Editing a minibinder against a bacterial VapC ribonuclease

The target is a bacterial PIN domain ribonuclease of the VapC toxin family, and the starting design is a 92-residue minibinder. Every structure and every effect on binding described here is computed, with nothing measured.

Target sequence: MILLDTHVLVWWAGGDIQKLSEQASRALAAAQDDGRIYVSAISAWEIAALVARGRIGLALEPQAWLDEVGRSKAVEFVPLDNSIAVQSTRLPGDFHKDPADRFIVATSRHIGVPVVTADDKILHYEHVRTIW

Starting design: RDDFDAFLSKNLFNFALILNRYARNEPKPDPDDLLFAVFDLESLRDFAKKKDGREKLRRLEEYLEKLAKEIESPEAREAIRRLLRFLREVLR

The two are predicted to dock like this:
Amino acid sequence: MILLDTHVLVWWAGGDIQKLSEQASRALAAAQDDGRIYVSAISAWEIAALVARGRIGLALEPQAWLDEVGRSKAVEFVPLDNSIAVQSTRLPGDFHKDPADRFIVATSRHIGVPVVTADDKILHYEHVRTIW
Amino acid sequence: RDDFDAFLSKNLFNFALILNRYARNEPKPDPDDLLFAVFDLESLRDFAKKKDGREKLRRLEEYLEKLAKEIESPEAREAIRRLLRFLREVLR
Repeated sequence: MILLDTHVLVWWAGGDIQKLSEQASRALAAAQDDGRIYVSAISAWEIAALVARGRIGLALEPQAWLDEVGRSKAVEFVPLDNSIAVQSTRLPGDFHKDPADRFIVATSRHIGVPVVTADDKILHYEHVRTIW
Repeated sequence: RDDFDAFLSKNLFNFALILNRYARNEPKPDPDDLLFAVFDLESLRDFAKKKDGREKLRRLEEYLEKLAKEIESPEAREAIRRLLRFLREVLR
């Protein structure tokens, strides 16, 4: 079982496999066959925000795009409940202030699964498990 | 391979599969792949500023227009039309 950060979600769902490390590709394949691929609701917000800012273009409206991703039996969206929100402000050690990254890390810690990410700030954070 | 393949691999993230199939002389993509297609608009704008960049993007536009006429799925055709709107915005 794994949790995707937002960029990995976009690369994986869109078929941009050249951006994925060998370990990320293997973890995604394994989770798709016999596990669970978690996606935080904060990633849905990030994707919608990127579209609204003109940074990315999707072939579908953002809600429809996310719904298509969620049709995979392996994919489960994790809501931002009060526990995850509070834990995101109380992450141990030093971690940068980006709210989306903090929510993703807090979700990973809460549900006990590693984050698949290429982000050096998350990779170097000692209090979360990562795959890359 | 040539600079066009390198450009696609770097700058047309999720659409690279579709164009690689075209480059390999495959007649049409899987319609489901088109639903997930994503453009990195900043990368496309940067490419358009390079020598011959706008001409190469116009060739991509022509390919997408041809693909939209050949694809039977209404959902995939609408997906291509949405991608064409983004590409045309970059080329404006």

The binder's short strand lies along the target's Ile56 to Leu58 strand. Binder residues Ala37, Phe39 and Leu41 make backbone hydrogen bonds to target Ala59, Gly57 and Arg55, respectively, while binder Val38 nestles among target Val10, Ile56, Leu58 and Trp65. The binder's third and fourth helices flank this pairing, its sixth covers target Gly57 to Glu61, and its first reaches target Gly14, Asp16 and Lys19. Edits always refer to the binder, and each design is compared with the parent sequence, meaning the best so far.

Given S9R and F39V, the model would expect binding that is essentially unaltered. Arg9, in the first helix, grazes target Asp16 and Gln18, where serine had no steady contact. Val39 keeps the strand's hydrogen bond to target Gly57, which uses the backbone and so need not depend on an aromatic ring. Binder Phe36 loses touch with target Ala13. Neither edit is kept.

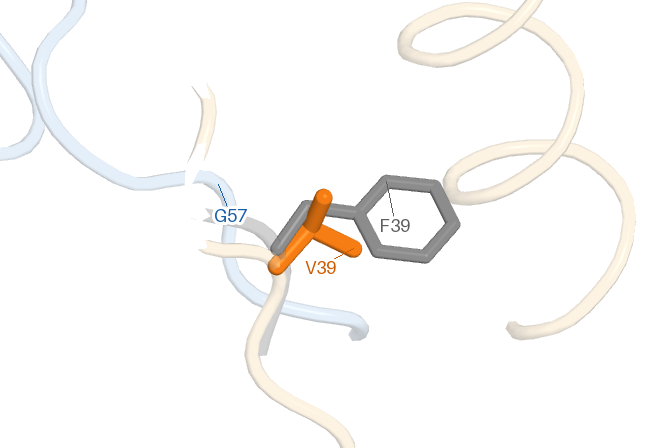
F39V beside target Gly57, with the old side chain in gray, the new one in orange and the target's residues in blue. Only one of the repeated predictions is pictured each time, with dashes for its possible hydrogen bonds; some don't hold up in repeat predictions, and the text doesn't count them.

F36L is likely, relative to the parent sequence, very detrimental to binding. In the third helix, Phe36 rests against target Ala13, Glu68 and Val69 and makes a backbone hydrogen bond to Trp65. With leucine, the binder has no reliable placement. The smaller side chain may fill this patch less well than the current interface needs, so phenylalanine stays.

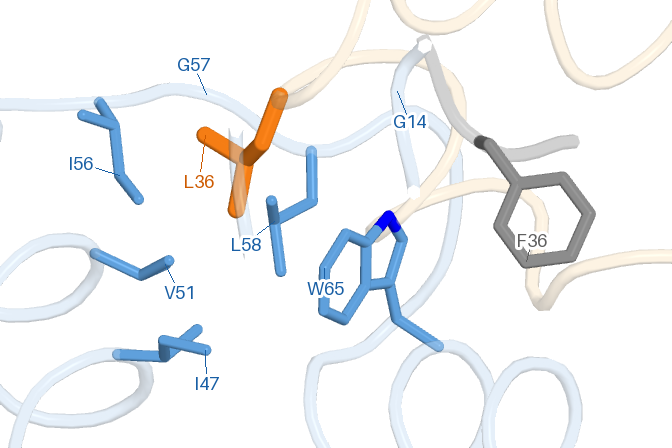
F36L laid onto the parent's pose, with target residues including Gly14, Ile56, Leu58 and Trp65.

Introduced into this binder, L35A is a large predicted setback for binding. Leu35, also in the third helix, leans on target Leu60, and without it the docking becomes uncertain. Alanine's methyl group is probably too short to maintain this hydrophobic contact. The edit is dropped.

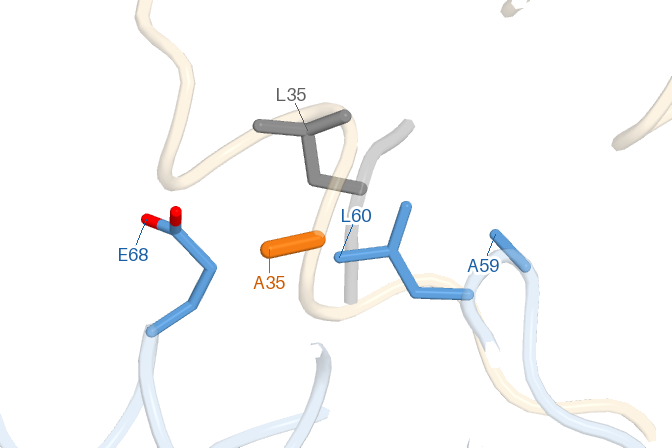
L35A with target Ala59, Leu60 and Glu68.

K10Y with F39D, set against the parent sequence, leaves a large advantage in predicted binding to the parent. Lys10 of the first helix only brushes target Lys19, whereas Phe39 belongs to the paired strand. The variant finds no dependable pose. Valine was tolerated at 39, but aspartate is charged and a poor strand former, which could weaken the pairing with target Gly57. The tyrosine may also contribute.

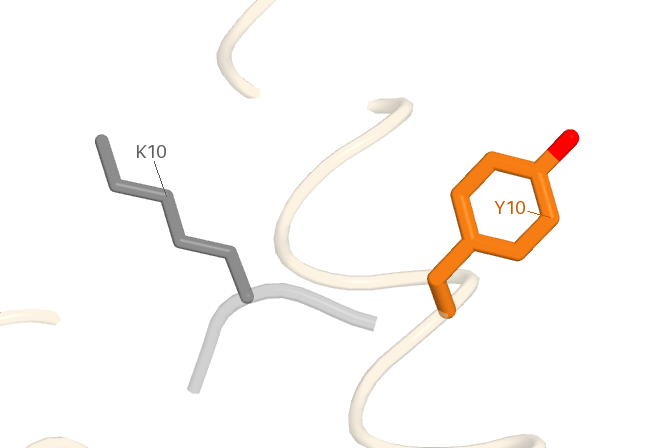
K10Y laid onto the parent's pose, with no target residue near enough to draw.

Given L17I and A79E, the model would expect greatly diminished binding. Leu17, in the second helix, just reaches target Gly15, and Ala79, in the sixth, sits against target Ala59. No convincing complex emerges. A long, charged glutamate seems ill suited to a close contact between alanines, although its effect cannot be separated from the isoleucine's.

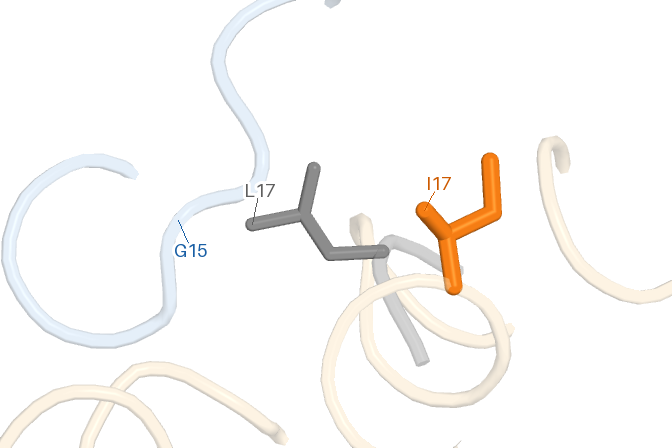
L17I laid onto the parent's pose, near target Gly15.

D40I with L41Y is likely very detrimental to binding relative to the parent sequence. Asp40, on the strand, skims target Arg55, while Leu41, in the fourth helix, lies across target Gly54 to Gly57. The variant's position is unresolved. A rigid tyrosine ring may fit this stretch poorly, and isoleucine removes a negative charge near the target's arginine. Either could matter.

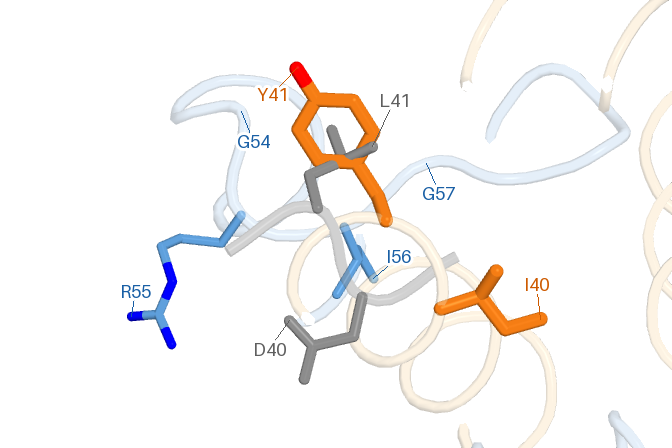
D40I and L41Y laid onto the parent's pose, along target Gly54 to Gly57.

Introduced together, N14V and R82L are a severe setback for predicted binding. Asn14 of the first helix touches target Gly14. Arg82 of the sixth runs along target Ala59 to Glu61, hydrogen bonds to the Leu58 backbone and forms a salt bridge with Glu61. The model cannot place the variant with confidence. Leucine can make neither polar interaction, so R82L is a plausible cause, though it is not tested alone.

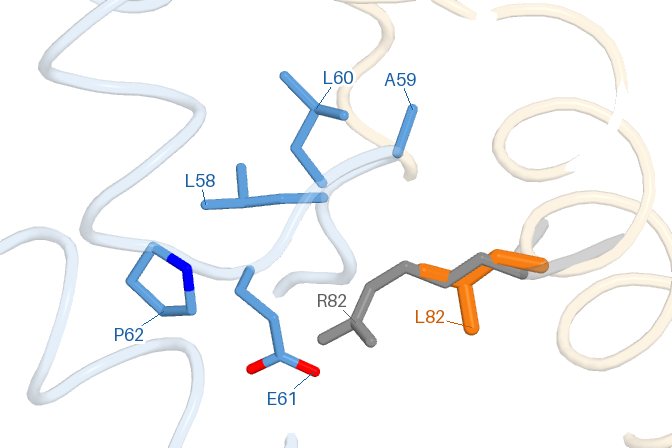
R82L with target Leu58 through Pro62.

Comparing F39Y plus E42D with the parent sequence on computed binding, the advantage goes to the parent. Glu42, in the fourth helix, forms a salt bridge with target Arg55. Aspartate keeps the charge but has less reach, while tyrosine adds a hydroxyl to the strand residue paired with target Gly57. With the new pose uncertain, it is unclear which change matters.

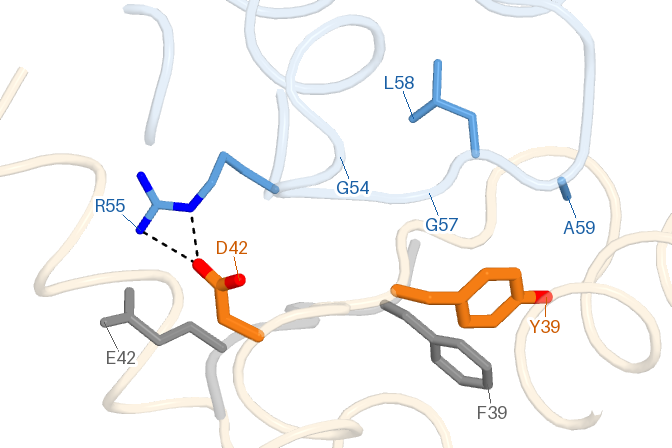
F39Y and E42D with target Gly54, Arg55 and Gly57 to Ala59.

Given K10M and R45K, the model would expect diminished binding. Lys10 has only its marginal contact with target Lys19, but Arg45, in the fourth helix, hydrogen bonds to the backbone of target Gly54. The variant does not dock reliably. Lysine may fail to reproduce the reach and geometry of arginine's guanidinium group, though the methionine could share responsibility.

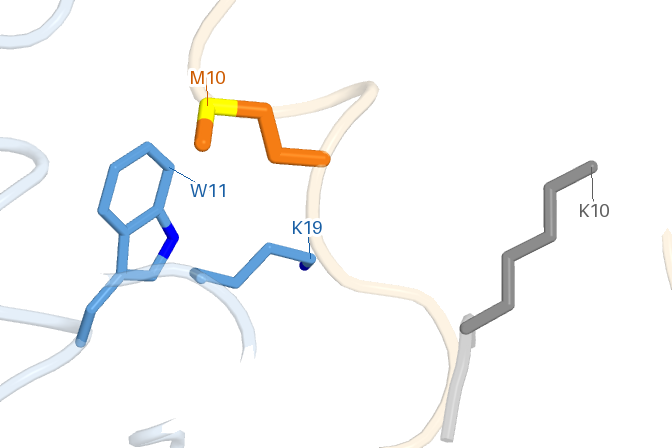
K10M laid onto the parent's pose, near target Trp11 and Lys19.

L41M is likely, relative to the parent sequence, beneficial for binding. Like leucine, Met41 lies against target Gly54, Arg55 and Ile56 and keeps the backbone hydrogen bond to Arg55, though it gives up the contact with Gly57. No new contact explains the gain. A flexible, unbranched hydrophobic side chain may simply follow this surface more comfortably. This design becomes the parent sequence.

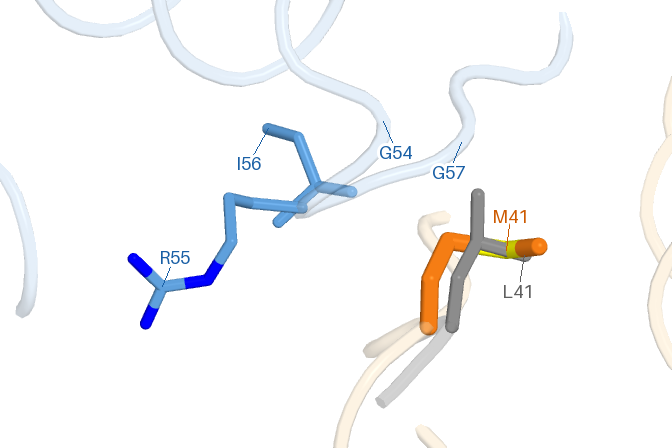
L41M along target Gly54 to Gly57.

Introduced into this new parent, S9A and M41Q are a major predicted setback for binding. Ser9 makes only glancing contact here with target Asp16 and Gln18, while Met41 covers target Gly54 to Ile56. The variant has no trustworthy pose. Glutamine resembles methionine in length but ends in a polar amide, which suggests that position 41 needs hydrophobic character, with the caveat that Ser9 changes too.

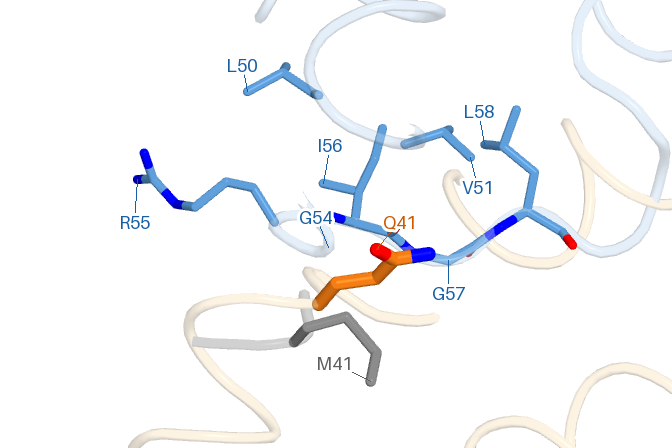
M41Q laid onto the parent's pose, with target residues including Leu50, Val51 and Gly54 to Leu58.

F36L with E75R, weighed against the parent sequence for predicted binding, gives the advantage to the variant. Leu36 keeps phenylalanine's contacts with target Ala13, Glu68 and Val69 and its backbone hydrogen bond to Trp65, and now also rests against that tryptophan. In the sixth helix, Glu75 had no steady contact, whereas Arg75 forms a salt bridge with target Glu68, despite the like charge of target Arg71 nearby.

F36L alone fared very badly, so its effect appears to depend on context. The new salt bridge may support it, but Met41 is also present now, and E75R is not tested alone. Both edits join the parent sequence.

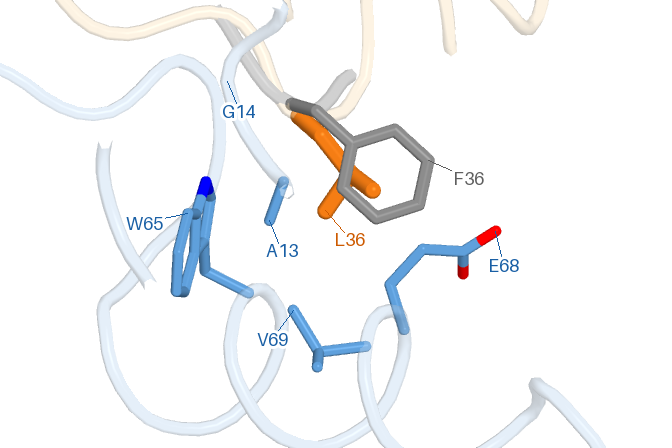
F36L with target Ala13, Gly14, Trp65, Glu68 and Val69.

Given L35T and F39Y, the model would expect sharply diminished binding. The binder loses its well-defined placement. Threonine is shorter and more polar than the leucine that meets target Leu60, so the result agrees with L35A. Tyr39, opposite target Gly57, has now appeared in two unfavorable designs, but never by itself.

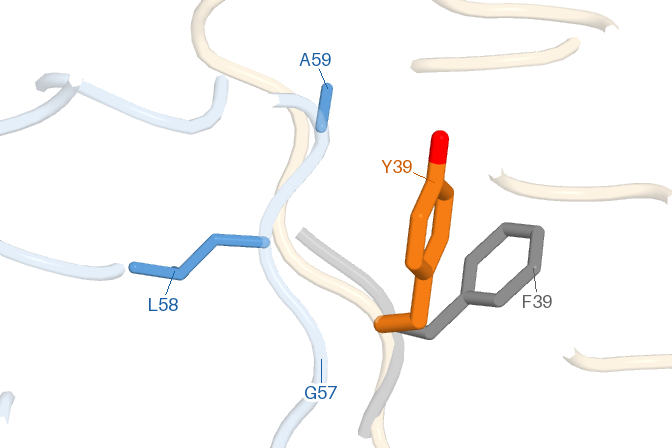
F39Y with target Gly57, Leu58 and Ala59.

A79V is likely very detrimental to binding compared with the parent sequence. Valine still touches target Ala59, as alanine did, so the contacts do not explain the drop. Taken with the earlier glutamate, the result suggests there is little room where the sixth helix meets this target loop. Valine's branched side chain also suits a helix less well.

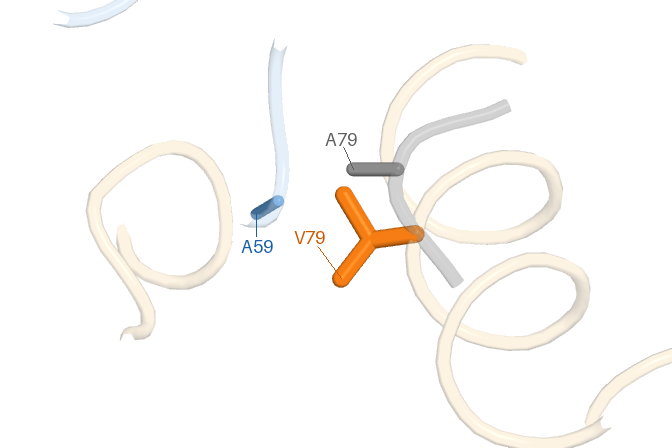
A79V beside target Ala59.

Introduced into this binder, S9Y and N14F are a large setback for modelled binding. In the current parent, Ser9 has a backbone hydrogen bond to target Gln18, and Asn14 lies against target Gly14 and Gly15, hydrogen bonding to the Gly14 backbone. Neither aromatic replacement holds a steady contact, and binder Leu36 slips away from target Val69. The rings may be too bulky for the first helix to stay close to the target.

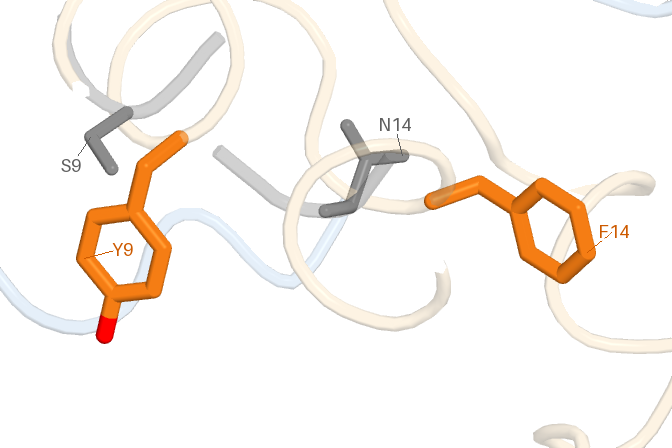
S9Y and N14F with the parent binder laid onto the new pose, and no target residue near enough to draw.

S9F plus L83A, measured against the parent sequence in the model, leaves the binding advantage with the parent. Phe9 only grazes target Gln18, without serine's hydrogen bond. In the sixth helix, Ala83 no longer reaches target Ala59 as leucine did. Binder Phe39 gains a contact with target Gly57, apparently too little to offset these losses, and the parent stands.

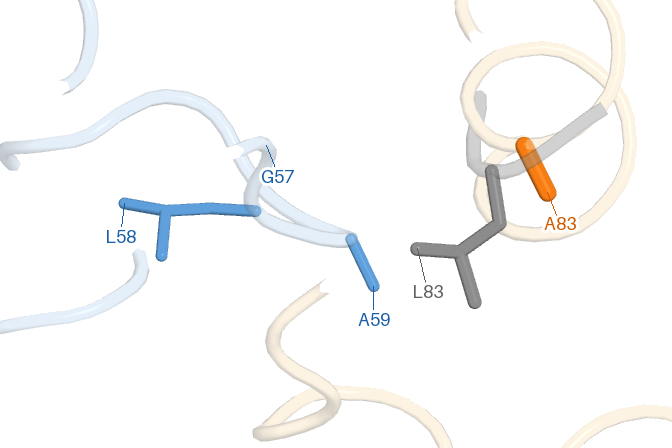
L83A with target Gly57, Leu58 and Ala59.

Given F13P and L17A, the model would expect improved binding. In the parent, Phe13 of the first helix only skims target Gly15 to Gln18, and Leu17 has no steady contact. Pro13 just brushes target Asp16, while Ala17 settles against target Gly15. Elsewhere, binder Leu35 gains a contact with target Glu68, and binder Glu42 loses its salt bridge to target Arg55. Smaller side chains may let the binder approach the target's glycines more closely, though neither edit can take the credit alone. Both are kept.

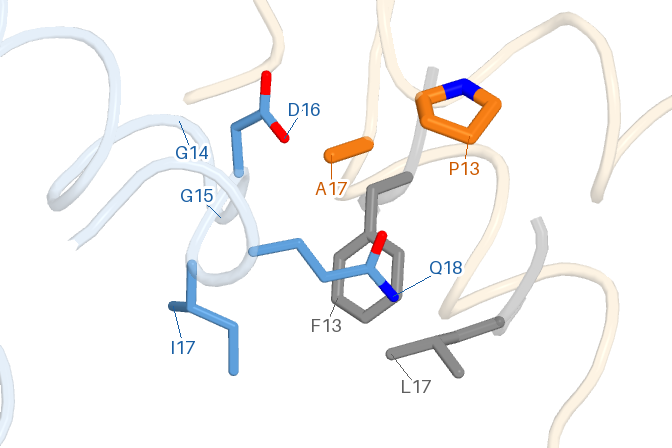
F13P and L17A with target Gly14 through Gln18.

This design is the best overall. It carries F13P, L17A, F36L, L41M and E75R, has a confidently modelled interface, and is predicted to bind far better than the starting design.

Final design: RDDFDAFLSKNLPNFAAILNRYARNEPKPDPDDLLLAVFDMESLRDFAKKKDGREKLRRLEEYLEKLAKEIESPRAREAIRRLLRFLREVLR

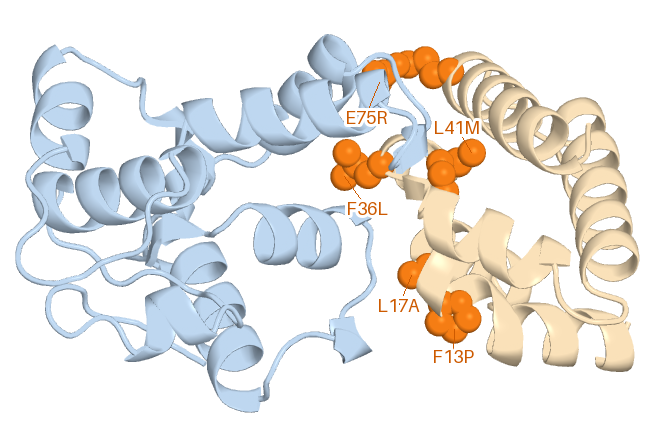
The whole final complex, with the target in pale blue, the binder in pale orange and the side chains that differ from the start as orange spheres.

For this target, the predictions favor a binder that pairs its backbone with target Arg55, Gly57 and Ala59, through binder positions 41, 39 and 37, and surrounds that pairing with well-fitted hydrophobic side chains. Val38, never edited, sits among target Val10, Ile56, Leu58 and Trp65. Methionine is preferred to leucine at 41, and Leu35 is favored against target Leu60. Position 39 appears to accept phenylalanine or valine, while position 36 accepts leucine in the company of Met41 and Arg75. Against target Ala59, the preference is for a small Ala79 and, less certainly, a longer Leu83.

Around that core, the favored design places binder arginines at 45 for the target's Gly54 backbone, at 75 for its Glu68, and at 82 for its Glu61 and neighboring backbone, although none is tested in isolation. Near target Gly14 to Asp16, compact Pro13 and Ala17 are favored as a pair.

The predictions argue most directly against shortening Leu35, enlarging Ala79 or introducing Leu36 on its own into the starting design. More tentatively, since the evidence comes from paired edits, they disfavor aromatic rings at 9 and 14, aspartate or tyrosine at 39, glutamine or tyrosine at 41, and replacing Arg45 or Arg82.